The target is a heme-binding protein, and the chain shown may be only one domain of it: MSTTAVTPLTTQDAEALVTAAHHAAEAAGVTVSVTVLDAGGHLLAFRRDDRAVLISGETSTRKAYTALQLNAPTADLVDAVQPGGLFHTLPTALDRPLLFLAGGVPVHREGRLIGAIGVGGGAPDQDHGFASAAVRALA

The binder is an antibody Fv, a VH paired with a VL, and the starting design reads: VH: QVQLVESGGGVVQPGRSLRLSCAASGFTFSKYYMHWVRQAPGKGLEWVALIRLVGTLKYYSDSVKGRFTISRDNSKNTLYLQLKSLRPDDTAVYYCVGRRRENPYGLDDHWGQGTLVTVSS VL: DIQMTQSPSSLSASIGDRVTITCRASRHIFFELNWYQHKPGRAPKLLIYEADFLAAGVPSRFSGSGSGTDFTFTISSLQPEDFATYYCQQTFSDRSAFGGGTKVDIK

In silico complex, binder last:
Amino acid sequence: MSTTAVTPLTTQDAEALVTAAHHAAEAAGVTVSVTVLDAGGHLLAFRRDDRAVLISGETSTRKAYTALQLNAPTADLVDAVQPGGLFHTLPTALDRPLLFLAGGVPVHREGRLIGAIGVGGGAPDQDHGFASAAVRALA
Amino acid sequence: QVQLVESGGGVVQPGRSLRLSCAASGFTFSKYYMHWVRQAPGKGLEWVALIRLVGTLKYYSDSVKGRFTISRDNSKNTLYLQLKSLRPDDTAVYYCVGRRRENPYGLDDHWGQGTLVTVSS
Amino acid sequence: DIQMTQSPSSLSASIGDRVTITCRASRHIFFELNWYQHKPGRAPKLLIYEADFLAAGVPSRFSGSGSGTDFTFTISSLQPEDFATYYCQQTFSDRSAFGGGTKVDIK
Repeated sequence: MSTTAVTPLTTQDAEALVTAAHHAAEAAGVTVSVTVLDAGGHLLAFRRDDRAVLISGETSTRKAYTALQLNAPTADLVDAVQPGGLFHTLPTALDRPLLFLAGGVPVHREGRLIGAIGVGGGAPDQDHGFASAAVRALA
Repeated sequence: QVQLVESGGGVVQPGRSLRLSCAASGFTFSKYYMHWVRQAPGKGLEWVALIRLVGTLKYYSDSVKGRFTISRDNSKNTLYLQLKSLRPDDTAVYYCVGRRRENPYGLDDHWGQGTLVTVSS
Repeated sequence: DIQMTQSPSSLSASIGDRVTITCRASRHIFFELNWYQHKPGRAPKLLIYEADFLAAGVPSRFSGSGSGTDFTFTISSLQPEDFATYYCQQTFSDRSAFGGGTKVDIK
């Protein structure tokens, strides 16, 4: 029986995620903002490329928050928010806005949700790729 | 037991229509992206269409866009493909495919056995 | 759309040989590439997902590598049951695509 609990997402983990996402974006020639939230939704790390579109800071944070709250990549949630979808009214029902745009990815450790990463500034599918590459590199 | 069973294939004349069904069992159908993939005789695999989890987003290959319609009924665990304005080059075995990423790692990738559609004049 | 160029289209090899197949994507697809084995009369079988992860129950002689636009699939020591046609598939875009396939014949 292990005496070790599942480790929360640390500042060191968050810095590694930010670095990995920016590395992936740089390789693709894309400028981005990257946000990492812990399991409680609190900011652990953020970095914006100097030339990234200014809205990317906010969108990266909203994507991370949305992935965390729904425990799913935001890319997988786009279908549900469409007219006729399960979550159609959800973006306007909450005090804090949700952003159902690809680029948010939850972070798990030993099957437990420990945080989320959000990337903004590229095309949504690219942002998802950068976020996913970062999560893959952390494991 | 995971199972995907296609049905509705057959021999039809050009210009006619056909409806394929794919019955799913042994897994939570509504959590899977569903695809149709086909293989014409002597040819490679060709992706045909995708429908996302809820069914509000659908995508088609250029070869079938405007003629084929993908749909799903999550209450019946069934995927559909409506084939209209059929051409001889639509002759193929049609596979139903379900996909879901697993945590922490893994990919659930389920294929049916295929159903043959033959379009001949 | 993202085009997948797979090569070679066919090859012949002896049991025990190392076999290498490549796929090139027309756009950057990160790691979103699967490799399939397809034998006549059977459904395609997933061998490798996300470029380099081995699917459950698949022998370790199969491997994949690459990222971005250039991907490689390898059979380290060809076995009699490995004669088949192999396909890559990009899964980055909802509008997916397969490579043209590689028929592997055993001498």

Residues are numbered sequentially along each chain. Every structure and every effect on binding described here is a model's reasonable guess, not a laboratory measurement.

The site is largely helical. One part runs from the target's Ala75 to Ala80 and continues into a loop at Gln82 to Gly85; another runs from Asp125 to Arg136. In the starting design, VH covers the first part. Tyr33 hydrogen-bonds to Asp76, Arg52 reaches the backbone of Ala75, and the CDR-H2 loop from Leu53 to Leu57 lies along Asp79. VL covers the second part, where Glu50 and Asp52 form salt bridges with Arg136 and several phenylalanines add nonpolar contact. This design is the first template.

The first mutant combines VH Leu53→Val with VL Asp52→Tyr. In the template, Leu53 makes a backbone hydrogen bond to the target's Asp79, and Asp52 forms a salt bridge with Arg136. Now, when it comes to this pair, binding to the target is predicted to get far worse. The model no longer places either new residue with confidence. Tyr52 carries no negative charge to pair with Arg136, which may contribute, but the edits are not separated. The template stays as it was.

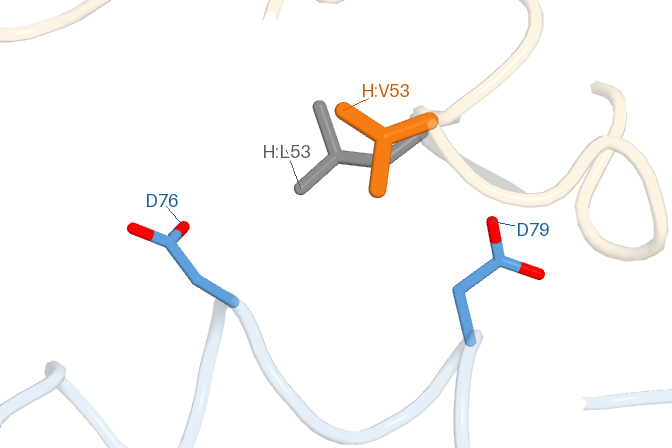
VH Leu53→Val laid onto the earlier design's pose, with the old side chain in gray, the new one in orange and the target's Asp76 and Asp79 in blue. Only one of the repeated predictions is pictured each time, with dashes for its possible hydrogen bonds; the text follows the consensus of the predictions, so the two can differ.

Next come VH Leu57→Asn and VL Phe31→Trp. Leu57 packs against the target's Val78, Asp79 and Gln82, while Phe31 lies against Arg136. Flagging this double mutant: probably much looser than the template, on the model's estimate. Neither replacement settles into a reliable position. Asn is smaller and more polar than Leu, so lost nonpolar contact is a plausible cause, though Trp31 could equally be at fault. The template is kept.

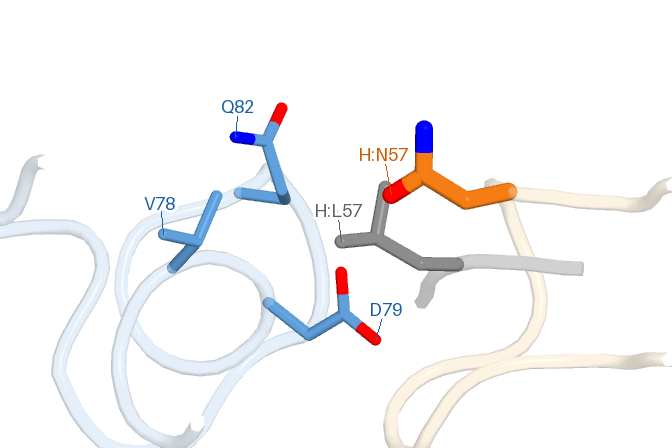
VH Leu57→Asn beside the target's Val78, Asp79 and Gln82.

VL Phe30→Gly is tried alone. Phe30 packs on the target's Gln126, Gly129 and Phe130. The predicted affinity flag for this mutant is DOWN, by a wide margin. The modelled complex loses its dependable arrangement. Gly has no side chain to replace the aromatic ring, and in this background that loss may be too great. The edit is dropped.

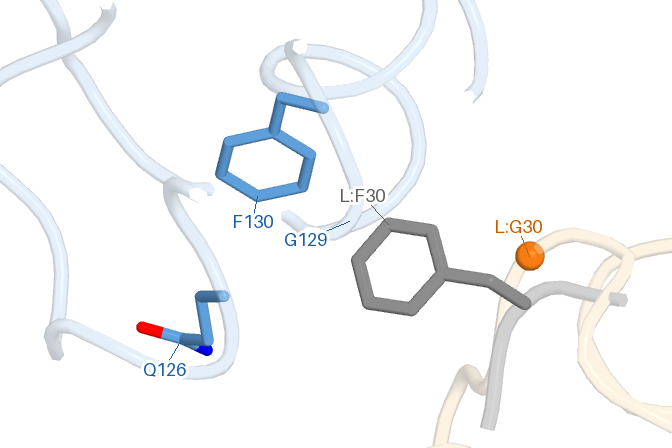
VL Phe30→Gly beside the target's Gln126, Gly129 and Phe130.

The next mutant pairs VH Thr56→Ile with VH Asp108→Phe. The Thr56 side chain hydrogen-bonds to the backbone of the target's Asp79, and the residue packs on Asp79 and Gln82. Asp108 has no lasting contact with the target. It is this pair whose consequences for binding are reported here: binding is predicted to improve. Ile56 now makes a backbone hydrogen bond to Asp79 and packs on Gln82 and Gly84, while Phe108 still touches nothing consistently. The larger nonpolar side chain at 56 may help, but the pair does not isolate it. Both edits enter the template.

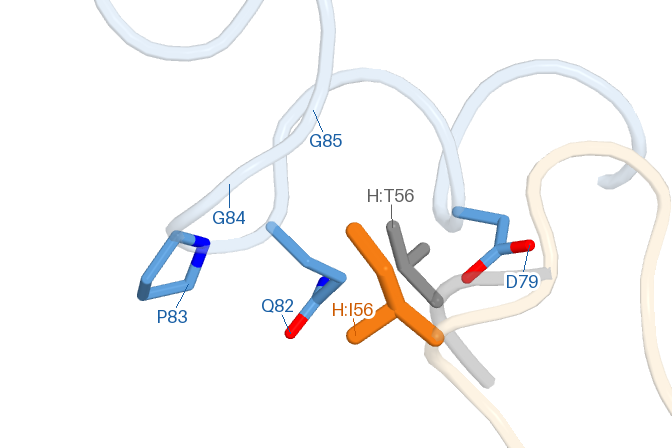
VH Thr56→Ile beside the target's Asp79, Gln82, Pro83, Gly84 and Gly85.

VL Phe92→Lys replaces an aromatic ring that packs on the target's Asp125. So here's the deal with this mutant: it is predicted to bind the target worse. Lys92 does form a salt bridge with Asp125, and VH Tyr105 gains a hydrogen bond to the backbone of Arg136. These additions evidently do not compensate in the model; the loss of Phe's nonpolar surface is one possible reason. The template remains unchanged.

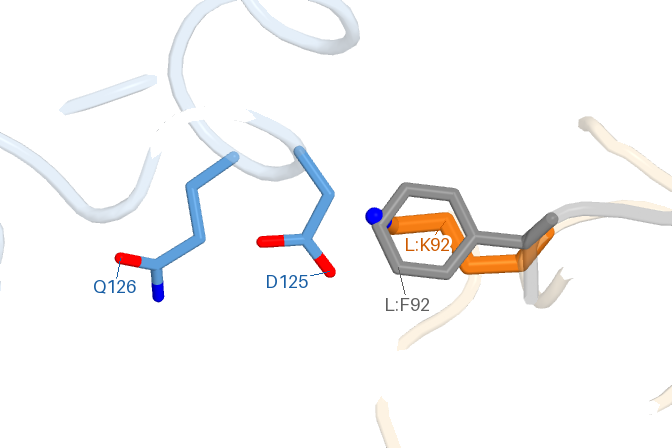
VL Phe92→Lys beside the target's Asp125 and Gln126.

Position 92 is edited again, now as VL Phe92→His together with VH Gly55→Tyr. Phe92 still packs on the target's Asp125, and Gly55 makes a backbone hydrogen bond to Asp79. When it comes to this double mutant, binding is predicted to get far worse. The model cannot settle on a placement for either residue. Tyr55 puts a large side chain where Gly has none, so crowding is a reasonable suspicion, but His92 may share the blame. Neither edit is carried forward.

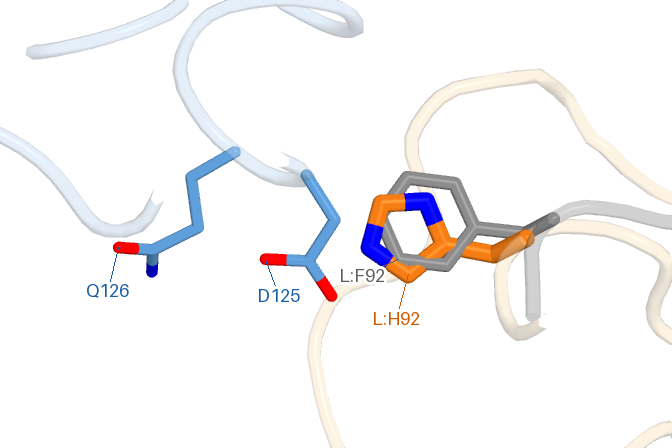
VL Phe92→His beside the target's Asp125 and Gln126.

A smaller change at the same glycine, VH Gly55→Ala, is combined with VH Tyr105→Trp. Gly55 offers its backbone to the target's Asp79; Tyr105 has no stable contact in this template. Flagging the pair: probably far looser than the template, as modelled. Again the interface is not placed with confidence. Even Ala adds bulk at 55, which may matter, yet Trp105 changes alongside it and the cause stays open. The template stands.

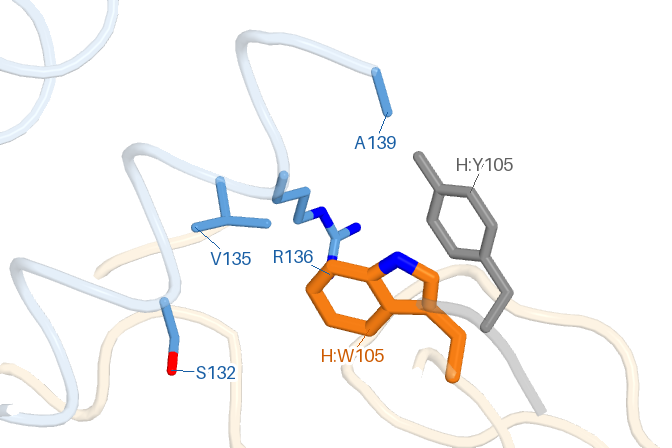
VH Tyr105→Trp beside the target's Ser132, Val135, Arg136 and Ala139.

VH Tyr105→Asp is now joined to VL Phe30→Gly. Tyr105 still lacks a lasting contact, and Phe30 packs on the target's Gly129 and Phe130. The predicted affinity flag for this double mutant is UP. Neither Asp105 nor Gly30 makes a steady contact of its own. Elsewhere, the VH Tyr33 side chain gains a hydrogen bond to the backbone of Ala75, and VH Arg101 comes to pack on Ala75 and Asp76. These gains may account for the improvement, but the contacts do not show which edit brings them about. Gly30 fared badly alone on the starting design, so its effect appears to depend on its surroundings. Both edits join the template.

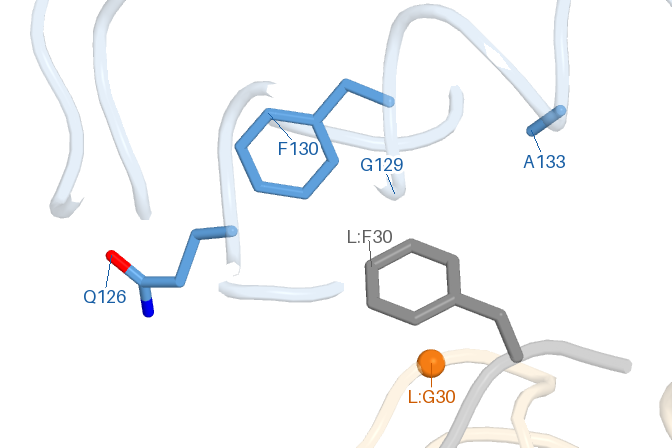
VL Phe30→Gly beside the target's Gln126, Gly129, Phe130 and Ala133.

VH Tyr33→Asn tests a residue that hydrogen-bonds to both Asp76 and the backbone of Ala75 on the target, and packs on Asp76. It is this single edit whose consequences are reported here: predicted binding worsens greatly. The model finds no reliable placement for Asn33. Asn is smaller and lacks the aromatic ring, so it probably cannot replace Tyr's combination of packing and polar contact. Tyr33 stays.

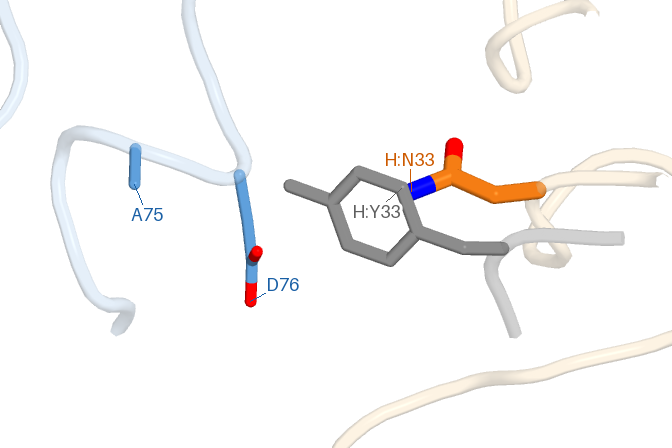
VH Tyr33→Asn beside the target's Ala75 and Asp76.

VH Arg101→Leu comes with VL Arg27→Pro. Arg101 forms a salt bridge with the target's Asp76, hydrogen-bonds to His128, and packs on both and on Ala75. Arg27 only grazes Asp125. Here is the deal with this mutant: it is predicted to bind the target far worse. Leu101 and Pro27 hold no steady contact, and packing by VH Glu102, VL Phe31 and VL Phe92 is lost as well. Leu has no charge to pair with Asp76, a likely part of the cause, though Pro27 is not excluded. The template is retained.

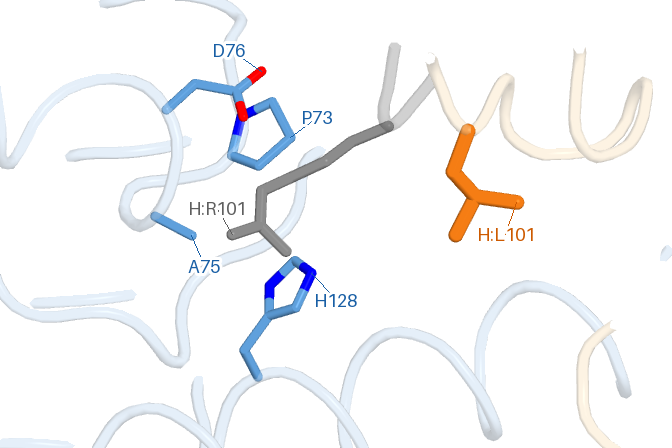
VH Arg101→Leu beside the target's Pro73, Ala75, Asp76 and His128.

VL Glu32→Asp and VL Asp52→Arg are made together. Glu32 has marginal contact with the target's Asp125 and Gly129; Asp52 forms a salt bridge with Arg136. Now, when it comes to this pair, predicted binding gets far worse. Asp32 keeps only a faint contact with Gly129, Arg52 has none that lasts, and VH Arg101 loses its hold on Ala75 and Asp76. Placing a positive charge opposite Arg136 is the likelier problem, although the edits are not separated. Neither is kept.

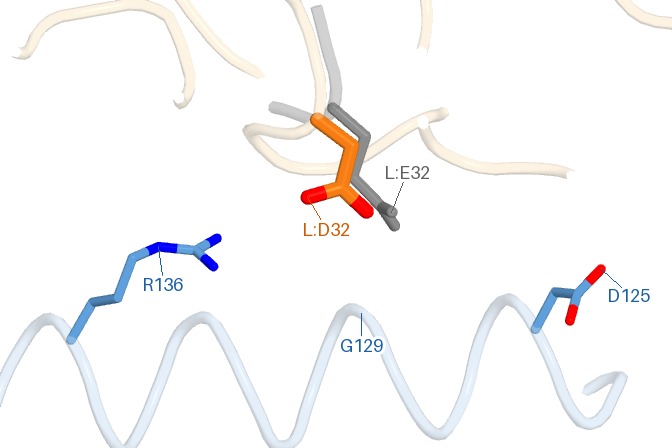
VL Glu32→Asp beside the target's Asp125, Gly129 and Arg136.

VH Tyr33→Asn returns, this time with VH Leu53→Arg. Tyr33 has the same contacts with Ala75 and Asp76 as before, and Leu53 now packs on the target's Asp76. Flagging this double mutant: probably much looser than the template, by prediction. Neither new residue is confidently placed. Asn33 alone already gives a large predicted loss, so this result says little about Arg53. The template does not change.

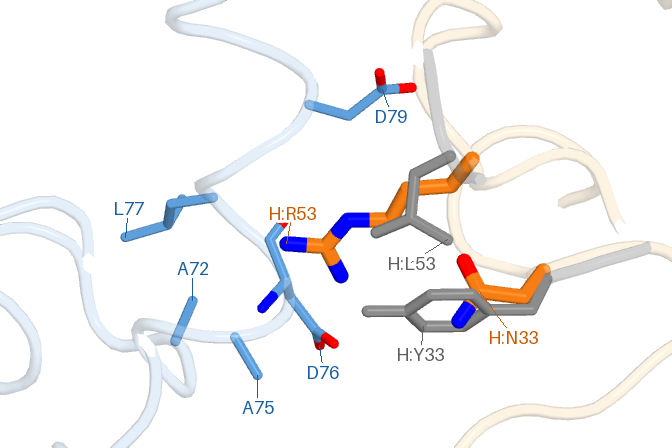
VH Tyr33→Asn and Leu53→Arg laid onto the earlier design's pose, with the target's Ala72, Ala75, Asp76, Leu77 and Asp79.

VL Asp52→Val isolates the position that pairs with the target's Arg136. The predicted affinity flag is DOWN, and strongly so. Val52 makes no lasting contact, VL Glu50 loses its backbone hydrogen bond to Arg136, and VH Arg101 loses packing on Asp76 and His128. Val cannot supply the negative charge that Arg136 appears to need. Asp52 stays.

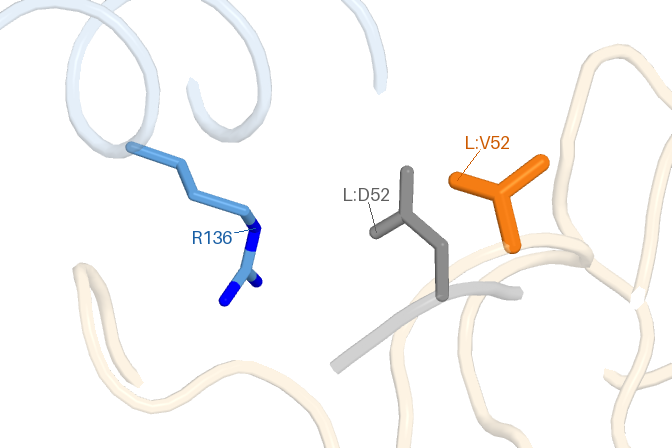
VL Asp52→Val beside the target's Arg136.

VH Ile56→Ser examines Ile56 by itself. Ile56 makes a backbone hydrogen bond to the target's Asp79 and packs on Gln82 and Gly84. It is this edit whose consequences are reported here: binding is predicted to worsen. Ser56 keeps the backbone bond, adds another hydrogen bond to Asp79 and still touches Gln82, but gives up Gly84. The extra polar contact does not seem to repay the lost nonpolar surface. Ile56 is retained.

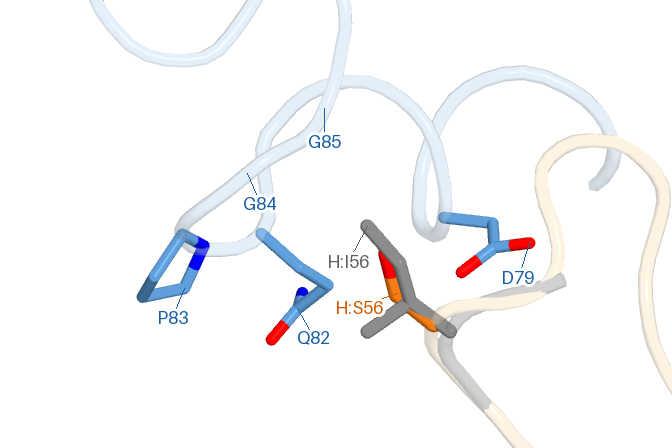
VH Ile56→Ser beside the target's Asp79, Gln82, Pro83, Gly84 and Gly85.

VH Val54→Ile is a conservative enlargement. Val54 makes a backbone hydrogen bond to the target's Asp79 and packs on Asp79 and Ala80. Here is the deal with this mutant: it is predicted to bind the target far worse. Yet Ile54 shows the same contacts as Val54, so they do not explain the drop. The slightly larger side chain may fit poorly, but that is only a guess. Val54 remains in the template.

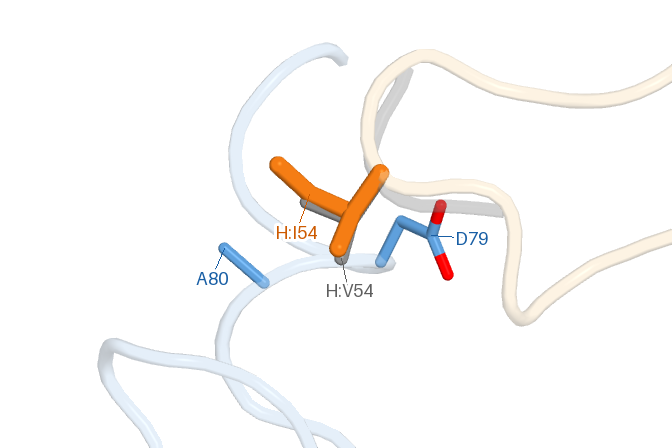
VH Val54→Ile beside the target's Asp79 and Ala80.

VL Phe53→Arg alters a residue that packs on the target's Arg136. When it comes to this edit, binding is predicted to get better. Arg53 still packs on Arg136, although the like charges lie close together, which would ordinarily be unfavorable. The listed contacts do not explain the gain. The edit is accepted.

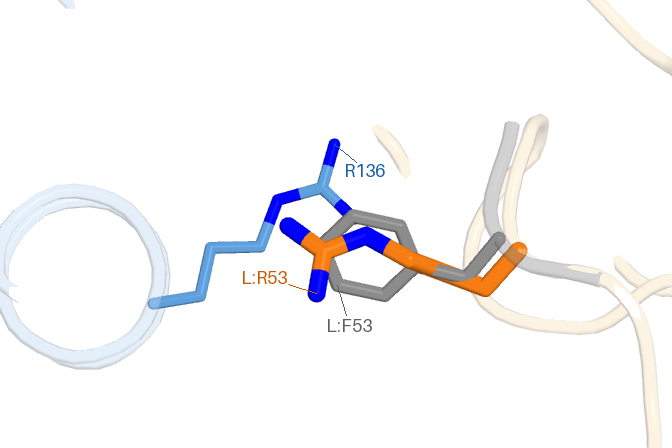
VL Phe53→Arg beside the target's Arg136.

This last mutant is the best design overall. It carries VH Thr56→Ile, Tyr105→Asp and Asp108→Phe with VL Phe30→Gly and Phe53→Arg, and is predicted to bind far better than the starting design: VH: QVQLVESGGGVVQPGRSLRLSCAASGFTFSKYYMHWVRQAPGKGLEWVALIRLVGILKYYSDSVKGRFTISRDNSKNTLYLQLKSLRPDDTAVYYCVGRRRENPDGLFDHWGQGTLVTVSS VL: DIQMTQSPSSLSASIGDRVTITCRASRHIGFELNWYQHKPGRAPKLLIYEADRLAAGVPSRFSGSGSGTDFTFTISSLQPEDFATYYCQQTFSDRSAFGGGTKVDIK

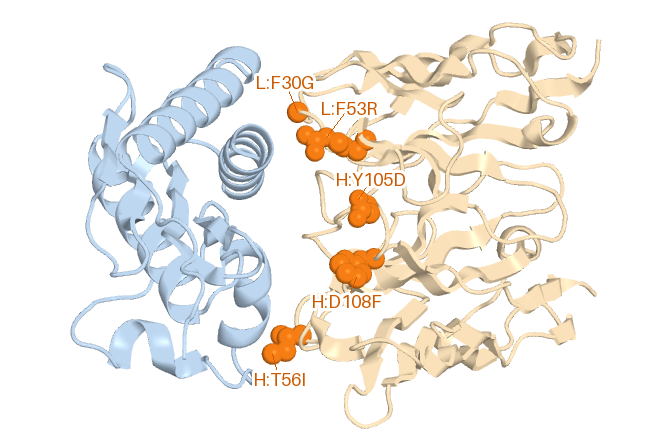
The whole final complex, with the target in pale blue, the binder in pale orange and the side chains that differ from the start as orange spheres.

What, then, does this target want from a binder? At its Arg136, the predictions favor an acid at VL 52: Val alone is costly, and Tyr and Arg also fail in company. VL Glu50 makes a similar salt bridge but is never tested. Around the target's Ala75 and Asp76, they favor Tyr at VH 33 and, less certainly, a positively charged Arg at VH 101.

Along Asp79 and the loop after it, the predictions favor a compact, largely nonpolar CDR-H2. Ile suits VH 56 better than Ser, and Val suits 54 better than Ile. Gly at 55 and Leu at 53 and 57 look worth keeping, though their replacements were tested only in combination. Near Asp125, Phe at VL 92 is favored over Lys, despite the salt bridge Lys can form.

The designs to avoid, on these predictions, remove the negative charge facing Arg136, shrink Tyr33, or exchange nonpolar surface for one more polar contact at VH 56 or VL 92. Two cautions remain. Arg at VL 53 is favored despite a nearby like charge, and Gly at VL 30 is accepted only in a changed background, so neither yields a general rule.